Student: What are the two sequences?

Tutor: The target is a ferritin from unclassified Candidatus Margulisiibacteriota: MDNSTLISILNSLIQLDFDADEGYHQAMKQTKDKVIHGQLGTFCADHERHIANLTVLVRSYGGIPVEPVQDINGIFIEGYTRLRRSTGTEGLLQAVESNEKITNREYKAAADMDLPLNVKSVIEINFADEKRHLGYLNSALAKRIWEQGRRAA

The starting binder is a nanobody, numbered sequentially rather than by an antibody scheme: QVQLVESGGGLVQAGGSLRLSCAASGFTLSRLLVGWYRQAPGKEREFVAAINVRFGATYYADSVKGRFTISRDNAKNTVYLQMNSLKPEDTAVYYCAVSNSLLSIAEEDFQYWGQGTQVTVSS

Co-folded model of the target and the binder:
Amino acid sequence: MDNSTLISILNSLIQLDFDADEGYHQAMKQTKDKVIHGQLGTFCADHERHIANLTVLVRSYGGIPVEPVQDINGIFIEGYTRLRRSTGTEGLLQAVESNEKITNREYKAAADMDLPLNVKSVIEINFADEKRHLGYLNSALAKRIWEQGRRAA
Amino acid sequence: QVQLVESGGGLVQAGGSLRLSCAASGFTLSRLLVGWYRQAPGKEREFVAAINVRFGATYYADSVKGRFTISRDNAKNTVYLQMNSLKPEDTAVYYCAVSNSLLSIAEEDFQYWGQGTQVTVSS
């Protein structure tokens, strides 16, 4: 794989992580449940760390890291539409779950490529975070944790 | 309304060249993964080449590497497939397609397809 192709893959992931991060920030603005709000905040921190470690890789291969711009009409269009229309915790979680399914798909595609070992290692670390994000959202929706927490108090 | 229009197909002798074009209307290719697939009579459709139009990554099937070149012209909202050193085995209908993934070249991830253009390579 030549360096220009590798840089293109890395910049695509930077843009992906930026759009996922923006989706979580928007959900957090509307989230009233403090536990869920806190958890989504840790996912934002993960995405920002992914952008940082991917940026280092782009520069190490002589590339220019993309300056990402939010793309609400790109591959996350369904999730962003749900965020704009959501009026409750379930809707917000469904929206970010939709985005995380896309994020997981794209990271899996990257991880399956024939990449230099140092790059593959970073991508697999980032992908593990994205799997954990999707797992949390799946579980939170299935268990309806925003209802159980309020009832338990 | 999304439309993809292929052009540049035709009849060519073995060893010759053709350039296919894929022009888009109703949307902008510059943020998309655009691919070429081909289907010969009685065979399954197969991947030929793809380009991440925004970032420039290119992908080729092993059977066309070194002979085919995919490129873009963002000002014309068009993707090209330059086909050199054509063989009779390259005879097929060539389809342009747009993926809803930025990285995956899997056929199931291509959502919008053109009508196809015939390429015939005579021996």

Student: Where does it sit?

Tutor: Across the target's helical stretches Thr5 to Asp19 and Ile102 to Ala110, and loop residues including Val66, Asp71 and Ile75. Every structure and outcome here is computed, not measured. Each mutant is compared with the parent, the best design so far.

Student: What does Ser104Gln do in the binder's CDR3?

Tutor: It is expected to reduce affinity. Serine only grazes target Ala109, and the mutant has no reliable pose. Perhaps a longer side chain lacks room.

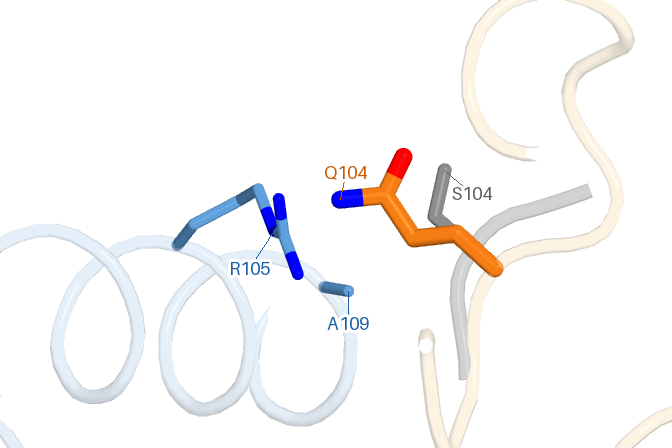
Ser104Gln near target Arg105 and Ala109, with the old side chain gray, the new one orange and target residues blue. The close-ups each come from a single predicted structure, whose polar contacts are dashed; the discussion ignores those that don't recur across predictions.

Student: And Asn52Tyr, in CDR2?

Tutor: The modelled interaction gets much weaker. Asparagine hydrogen-bonds to target Ser12, and a bulky ring may not fit there, though no dependable pose emerges to check.

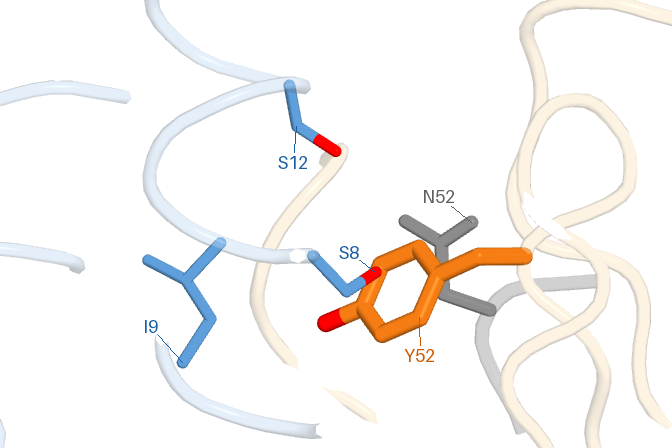
Asn52Tyr with target Ser8, Ile9 and Ser12.

Student: What about Ala57Phe, in the same loop?

Tutor: It is predicted to bind more tightly and becomes the parent. Alanine touches target Thr5, whereas phenylalanine lies against Ser8 and Ile9, plausibly burying more nonpolar surface. Binder Tyr59 also reaches target Met113, although Asn52 loses its hydrogen bond.

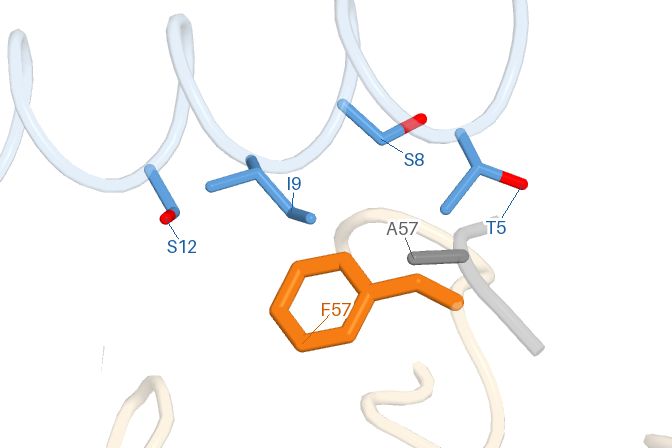
Ala57Phe with target Thr5, Ser8, Ile9 and Ser12.

Student: How does Leu102Tyr fare in CDR3?

Tutor: Predicted affinity is about unchanged, so leucine stays. Tyrosine keeps leucine's contacts with target Ser12, Leu16 and Ile75, adding Gln15 and hydrogen bonds to Asp19 and Glu106. Those additions leave the tie unexplained.

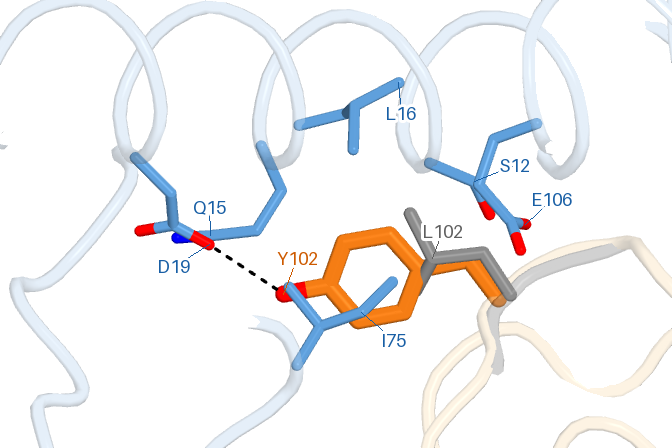
Leu102Tyr with target Ser12, Gln15, Leu16, Asp19, Ile75 and Glu106.

Student: Phe55Asp, in CDR2?

Tutor: That mutant is far less likely to bind, by the model, and finds no convincing pose. Phenylalanine covers target Asn11 and Ser12 while its backbone bonds to Ser8. A small, charged group is probably a poor replacement for that flat cover.

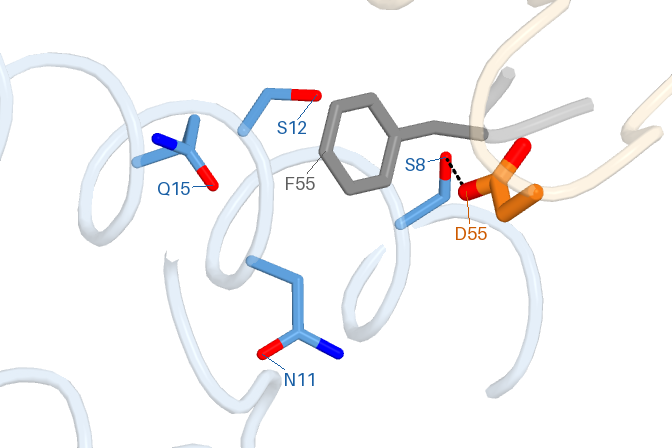
Phe55Asp with target Ser8, Asn11, Ser12 and Gln15.

Student: What happens with Leu102Arg?

Tutor: It underperforms badly in silico, with no trustworthy placement. Target Asp19 and Glu106 are nearby, but leucine rests on Leu16 and Ile75, a greasy patch where charge may be costly to bury.

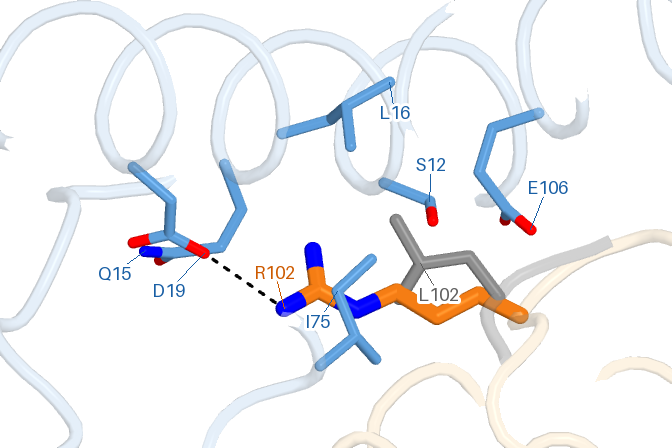
Leu102Arg with target Ser12, Gln15, Leu16, Asp19, Ile75 and Glu106.

Student: And Phe55His?

Tutor: Much weaker binding is predicted, and the pose is uncertain. Histidine's smaller, more polar ring apparently cannot replace phenylalanine over target Asn11 and Ser12.

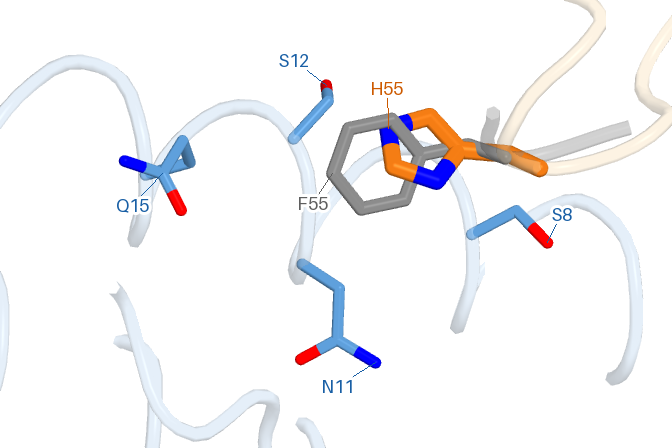
Phe55His laid onto the parent's pose, with target Ser8, Asn11, Ser12 and Gln15.

Student: What does Leu103Phe do in CDR3?

Tutor: The modelled interaction gets weaker. The ring keeps leucine's contacts with target Ile9, Leu13, Ala110 and Met113 and adds Ser12, Glu106 and Ala109. However, binder Ser104 loses its backbone bond to target Glu106, and binder Asp109 leaves target Arg105, so the extra bulk may displace the loop.

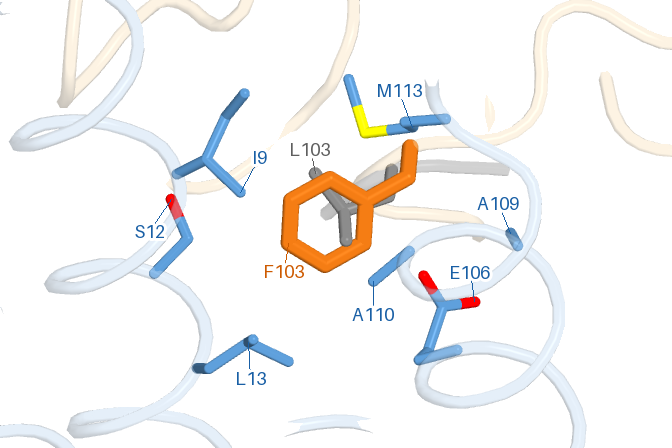
Leu103Phe with target Ile9, Ser12, Leu13, Glu106, Ala109, Ala110 and Met113.

Student: Ser104Glu?

Tutor: Expected affinity drops sharply, and no pose is credible. In this parent, serine touches target Arg105 and bonds through its backbone to Glu106. Like glutamine, glutamate may be too long, and it could also repel Glu106.

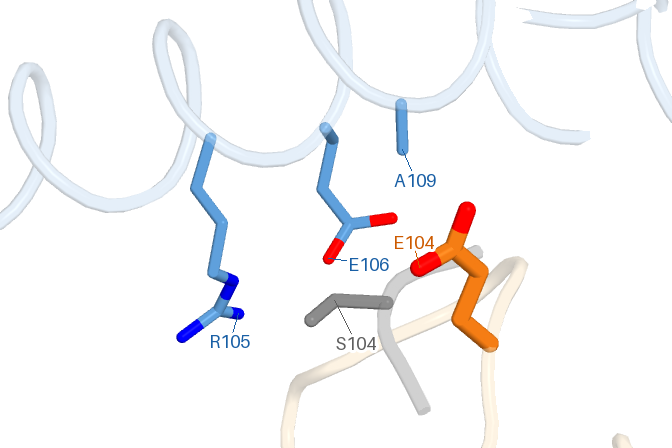
Ser104Glu with target Arg105, Glu106 and Ala109.

Student: How about Ser101Leu, also in CDR3?

Tutor: It outperforms in silico and is carried forward. Serine's hydrogen bond to target Arg105 gives way to packing against target Ile102 and Glu106. That nonpolar burial seems to outweigh binder Leu103 slipping off target Ile9, Ala110 and Met113.

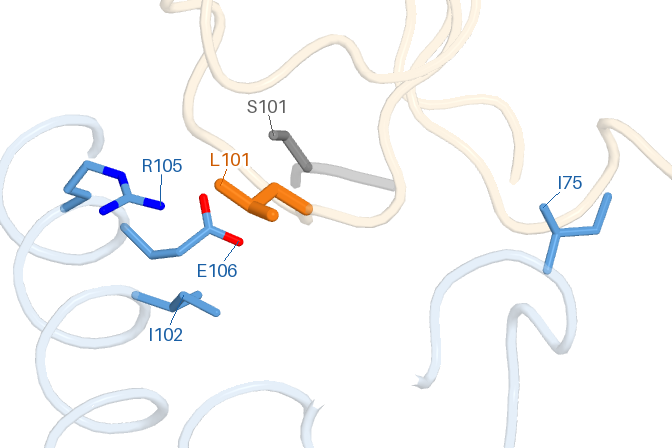
Ser101Leu with target Ile75, Ile102, Arg105 and Glu106.

Student: And Leu103Pro?

Tutor: By the model, binding becomes much less likely, with no settled pose. Leucine now contacts target Ser12, Leu13 and Glu106, with a backbone bond to Glu106. Proline lacks the amide hydrogen that bond probably needs and restricts the loop's shape.

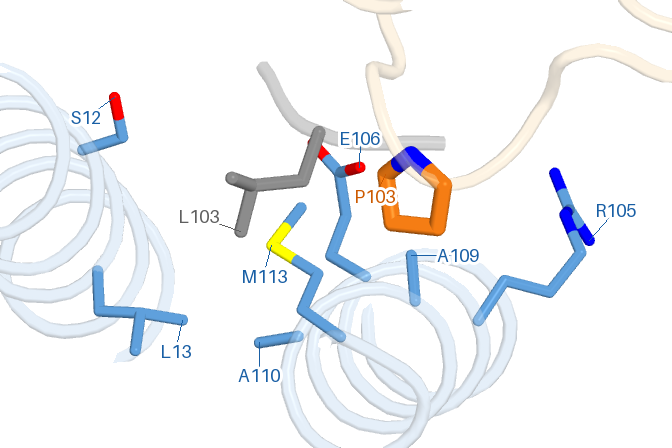
Leu103Pro laid onto the parent's pose, with target Ser12, Leu13, Arg105, Glu106, Ala109, Ala110 and Met113.

Student: What does Leu102Tyr do in the current parent?

Tutor: Here it is expected to enhance affinity, and it is kept. Tyrosine retains target Gln15 and Leu16, trades Ser12 for Ile75 and hydrogen-bonds to Asp19. That bond also appears in the earlier tie, so the difference may lie with binder Leu101, which now joins it on Ile75.

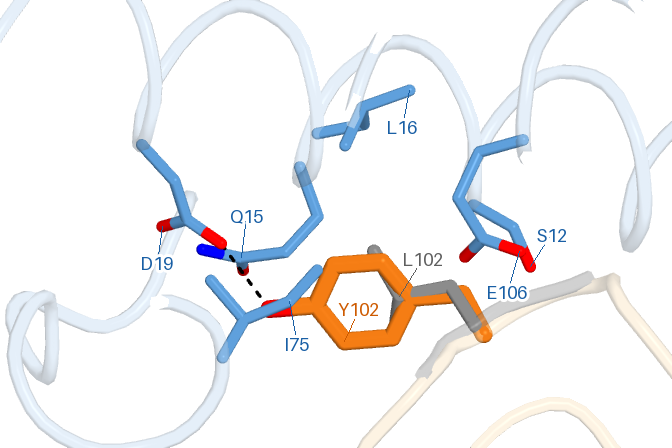
Leu102Tyr with target Ser12, Gln15, Leu16, Asp19, Ile75 and Glu106.

Student: Then Tyr102Thr?

Tutor: It is predicted to bind far more weakly. Threonine hydrogen-bonds to target Ser12 and Glu106 but gives up Gln15, Leu16, Ile75 and Asp19, while binder Arg31 loses its salt bridge to target Asp71. Polar bonds alone seem unable to replace the packing.

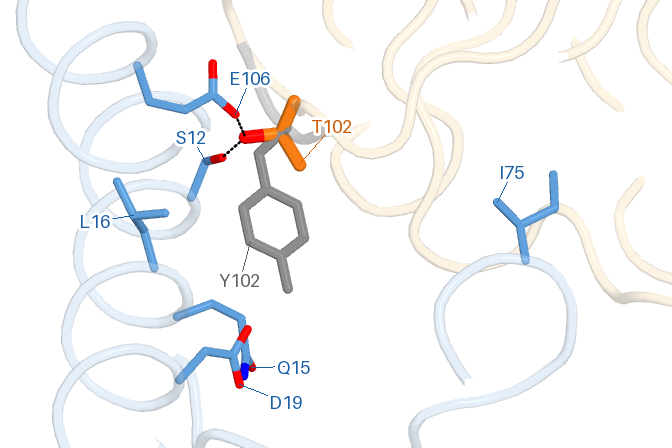
Tyr102Thr with target Ser12, Gln15, Leu16, Asp19, Ile75 and Glu106.

Student: Leu103Tyr?

Tutor: It falls far behind in silico and cannot be placed with confidence. As with phenylalanine, a ring may crowd leucine's spot beside target Leu13, and the hydroxyl would need a partner too.

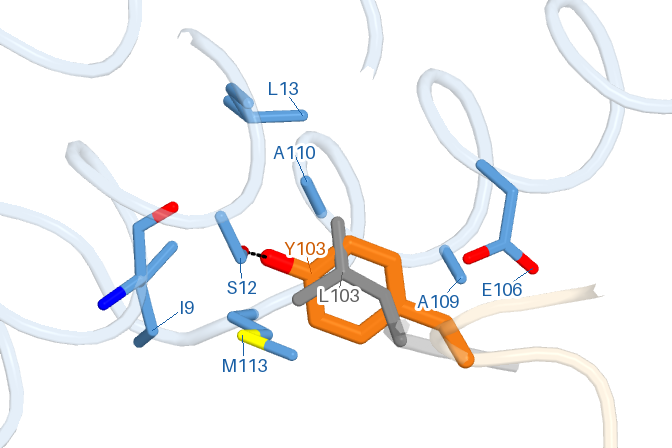
Leu103Tyr with target Ile9, Ser12, Leu13, Glu106, Ala109, Ala110 and Met113.

Student: What about Asn100Arg, in CDR3?

Tutor: The modelled interaction gets stronger, making this the parent. Asparagine bonds to the backbone of target Gly74. Arginine bonds to that of Asn73 and lies along Gly74 and Ile77, so its length appears to provide packing as well as a polar anchor.

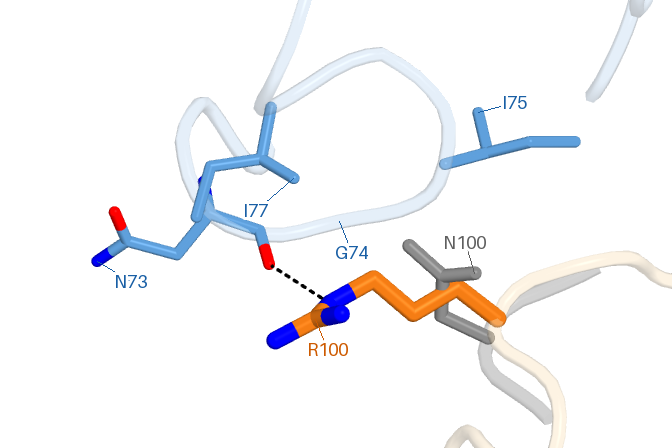
Asn100Arg with target Asn73, Gly74, Ile75 and Ile77.

Student: And Phe55Tyr?

Tutor: A large loss of affinity is expected. Tyrosine touches target Ser8 and Ser12 but loses phenylalanine's contacts with Asn11 and Val66 and the backbone bond to Ser8. The hydroxyl may push the ring out of place.

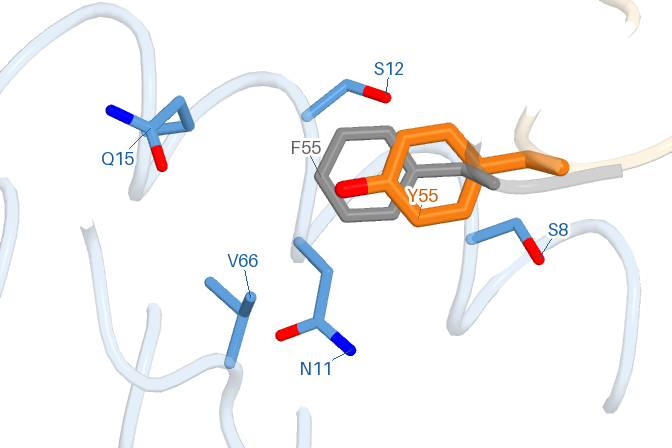
Phe55Tyr with target Ser8, Asn11, Ser12, Gln15 and Val66.

Student: Phe55Gly?

Tutor: Predicted binding weakens, though less than with tyrosine. Glycine merely brushes target Ser8, and binder Arg31 and Arg54 lose their links to target Asp71 and Gln15. An empty space here may cost less than an ill-fitting polar group.

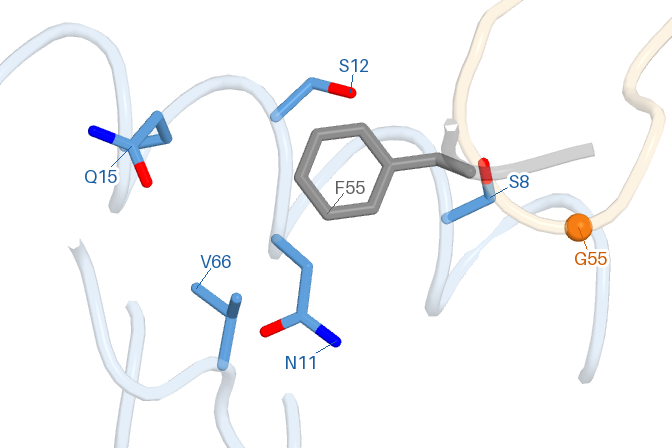
Phe55Gly with target Ser8, Asn11, Ser12, Gln15 and Val66.

Student: And Phe55His in this parent?

Tutor: It again underperforms heavily in silico. Histidine hydrogen-bonds to target Ser12, but the packing on Asn11, Ser12 and Val66 disappears, and binder Arg100 leaves target Ile77. The new bond seems poor compensation.

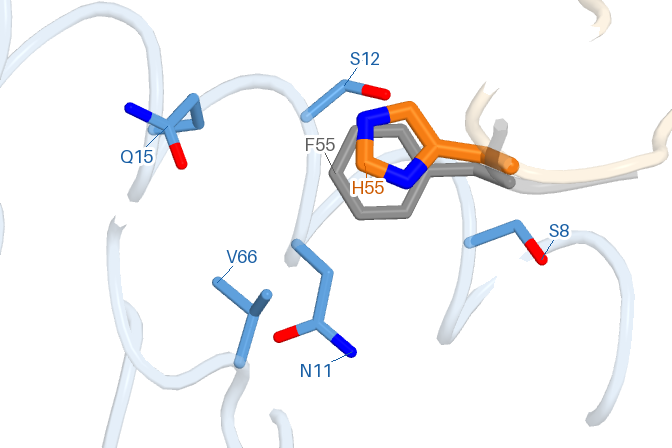
Phe55His with target Ser8, Asn11, Ser12, Gln15 and Val66.

Student: Which design is best overall?

Tutor: The one carrying Ala57Phe, Asn100Arg, Ser101Leu and Leu102Tyr, predicted to bind far more tightly than the start, with a confidently modelled interface: QVQLVESGGGLVQAGGSLRLSCAASGFTLSRLLVGWYRQAPGKEREFVAAINVRFGFTYYADSVKGRFTISRDNAKNTVYLQMNSLKPEDTAVYYCAVSRLYLSIAEEDFQYWGQGTQVTVSS

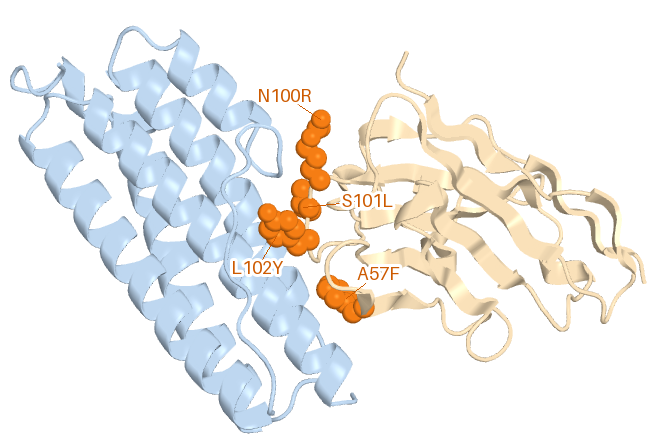
The final complex, with the target pale blue, the binder pale orange and side chains that differ from the start as orange spheres.

Student: So what does this target want from a binder?

Tutor: The predictions favor well-fitted nonpolar packing supported by polar anchors. In CDR2, that means phenylalanine at 55 over target Asn11, Ser12 and Val66, and at 57 against Ser8 and Ile9.

In CDR3, they favor arginine at 100 along the target's Asn73 loop, leucine at 101 on target Ile75 and Ile102, and, beside it, tyrosine at 102 spanning Leu16, Ile75 and Asp19. Leucine at 103 and serine at 104 complete a run of backbone bonds to target Glu106. Binder Arg31, Arg54 and Asp109 pair with target Asp71, Gln15 and Arg105, though no mutant tests them directly.

In the binder, the predictions argue against tyrosine at 52, polar groups or glycine at 55, arginine or threonine at 102, aromatic rings or proline at 103, and long polar side chains at 104.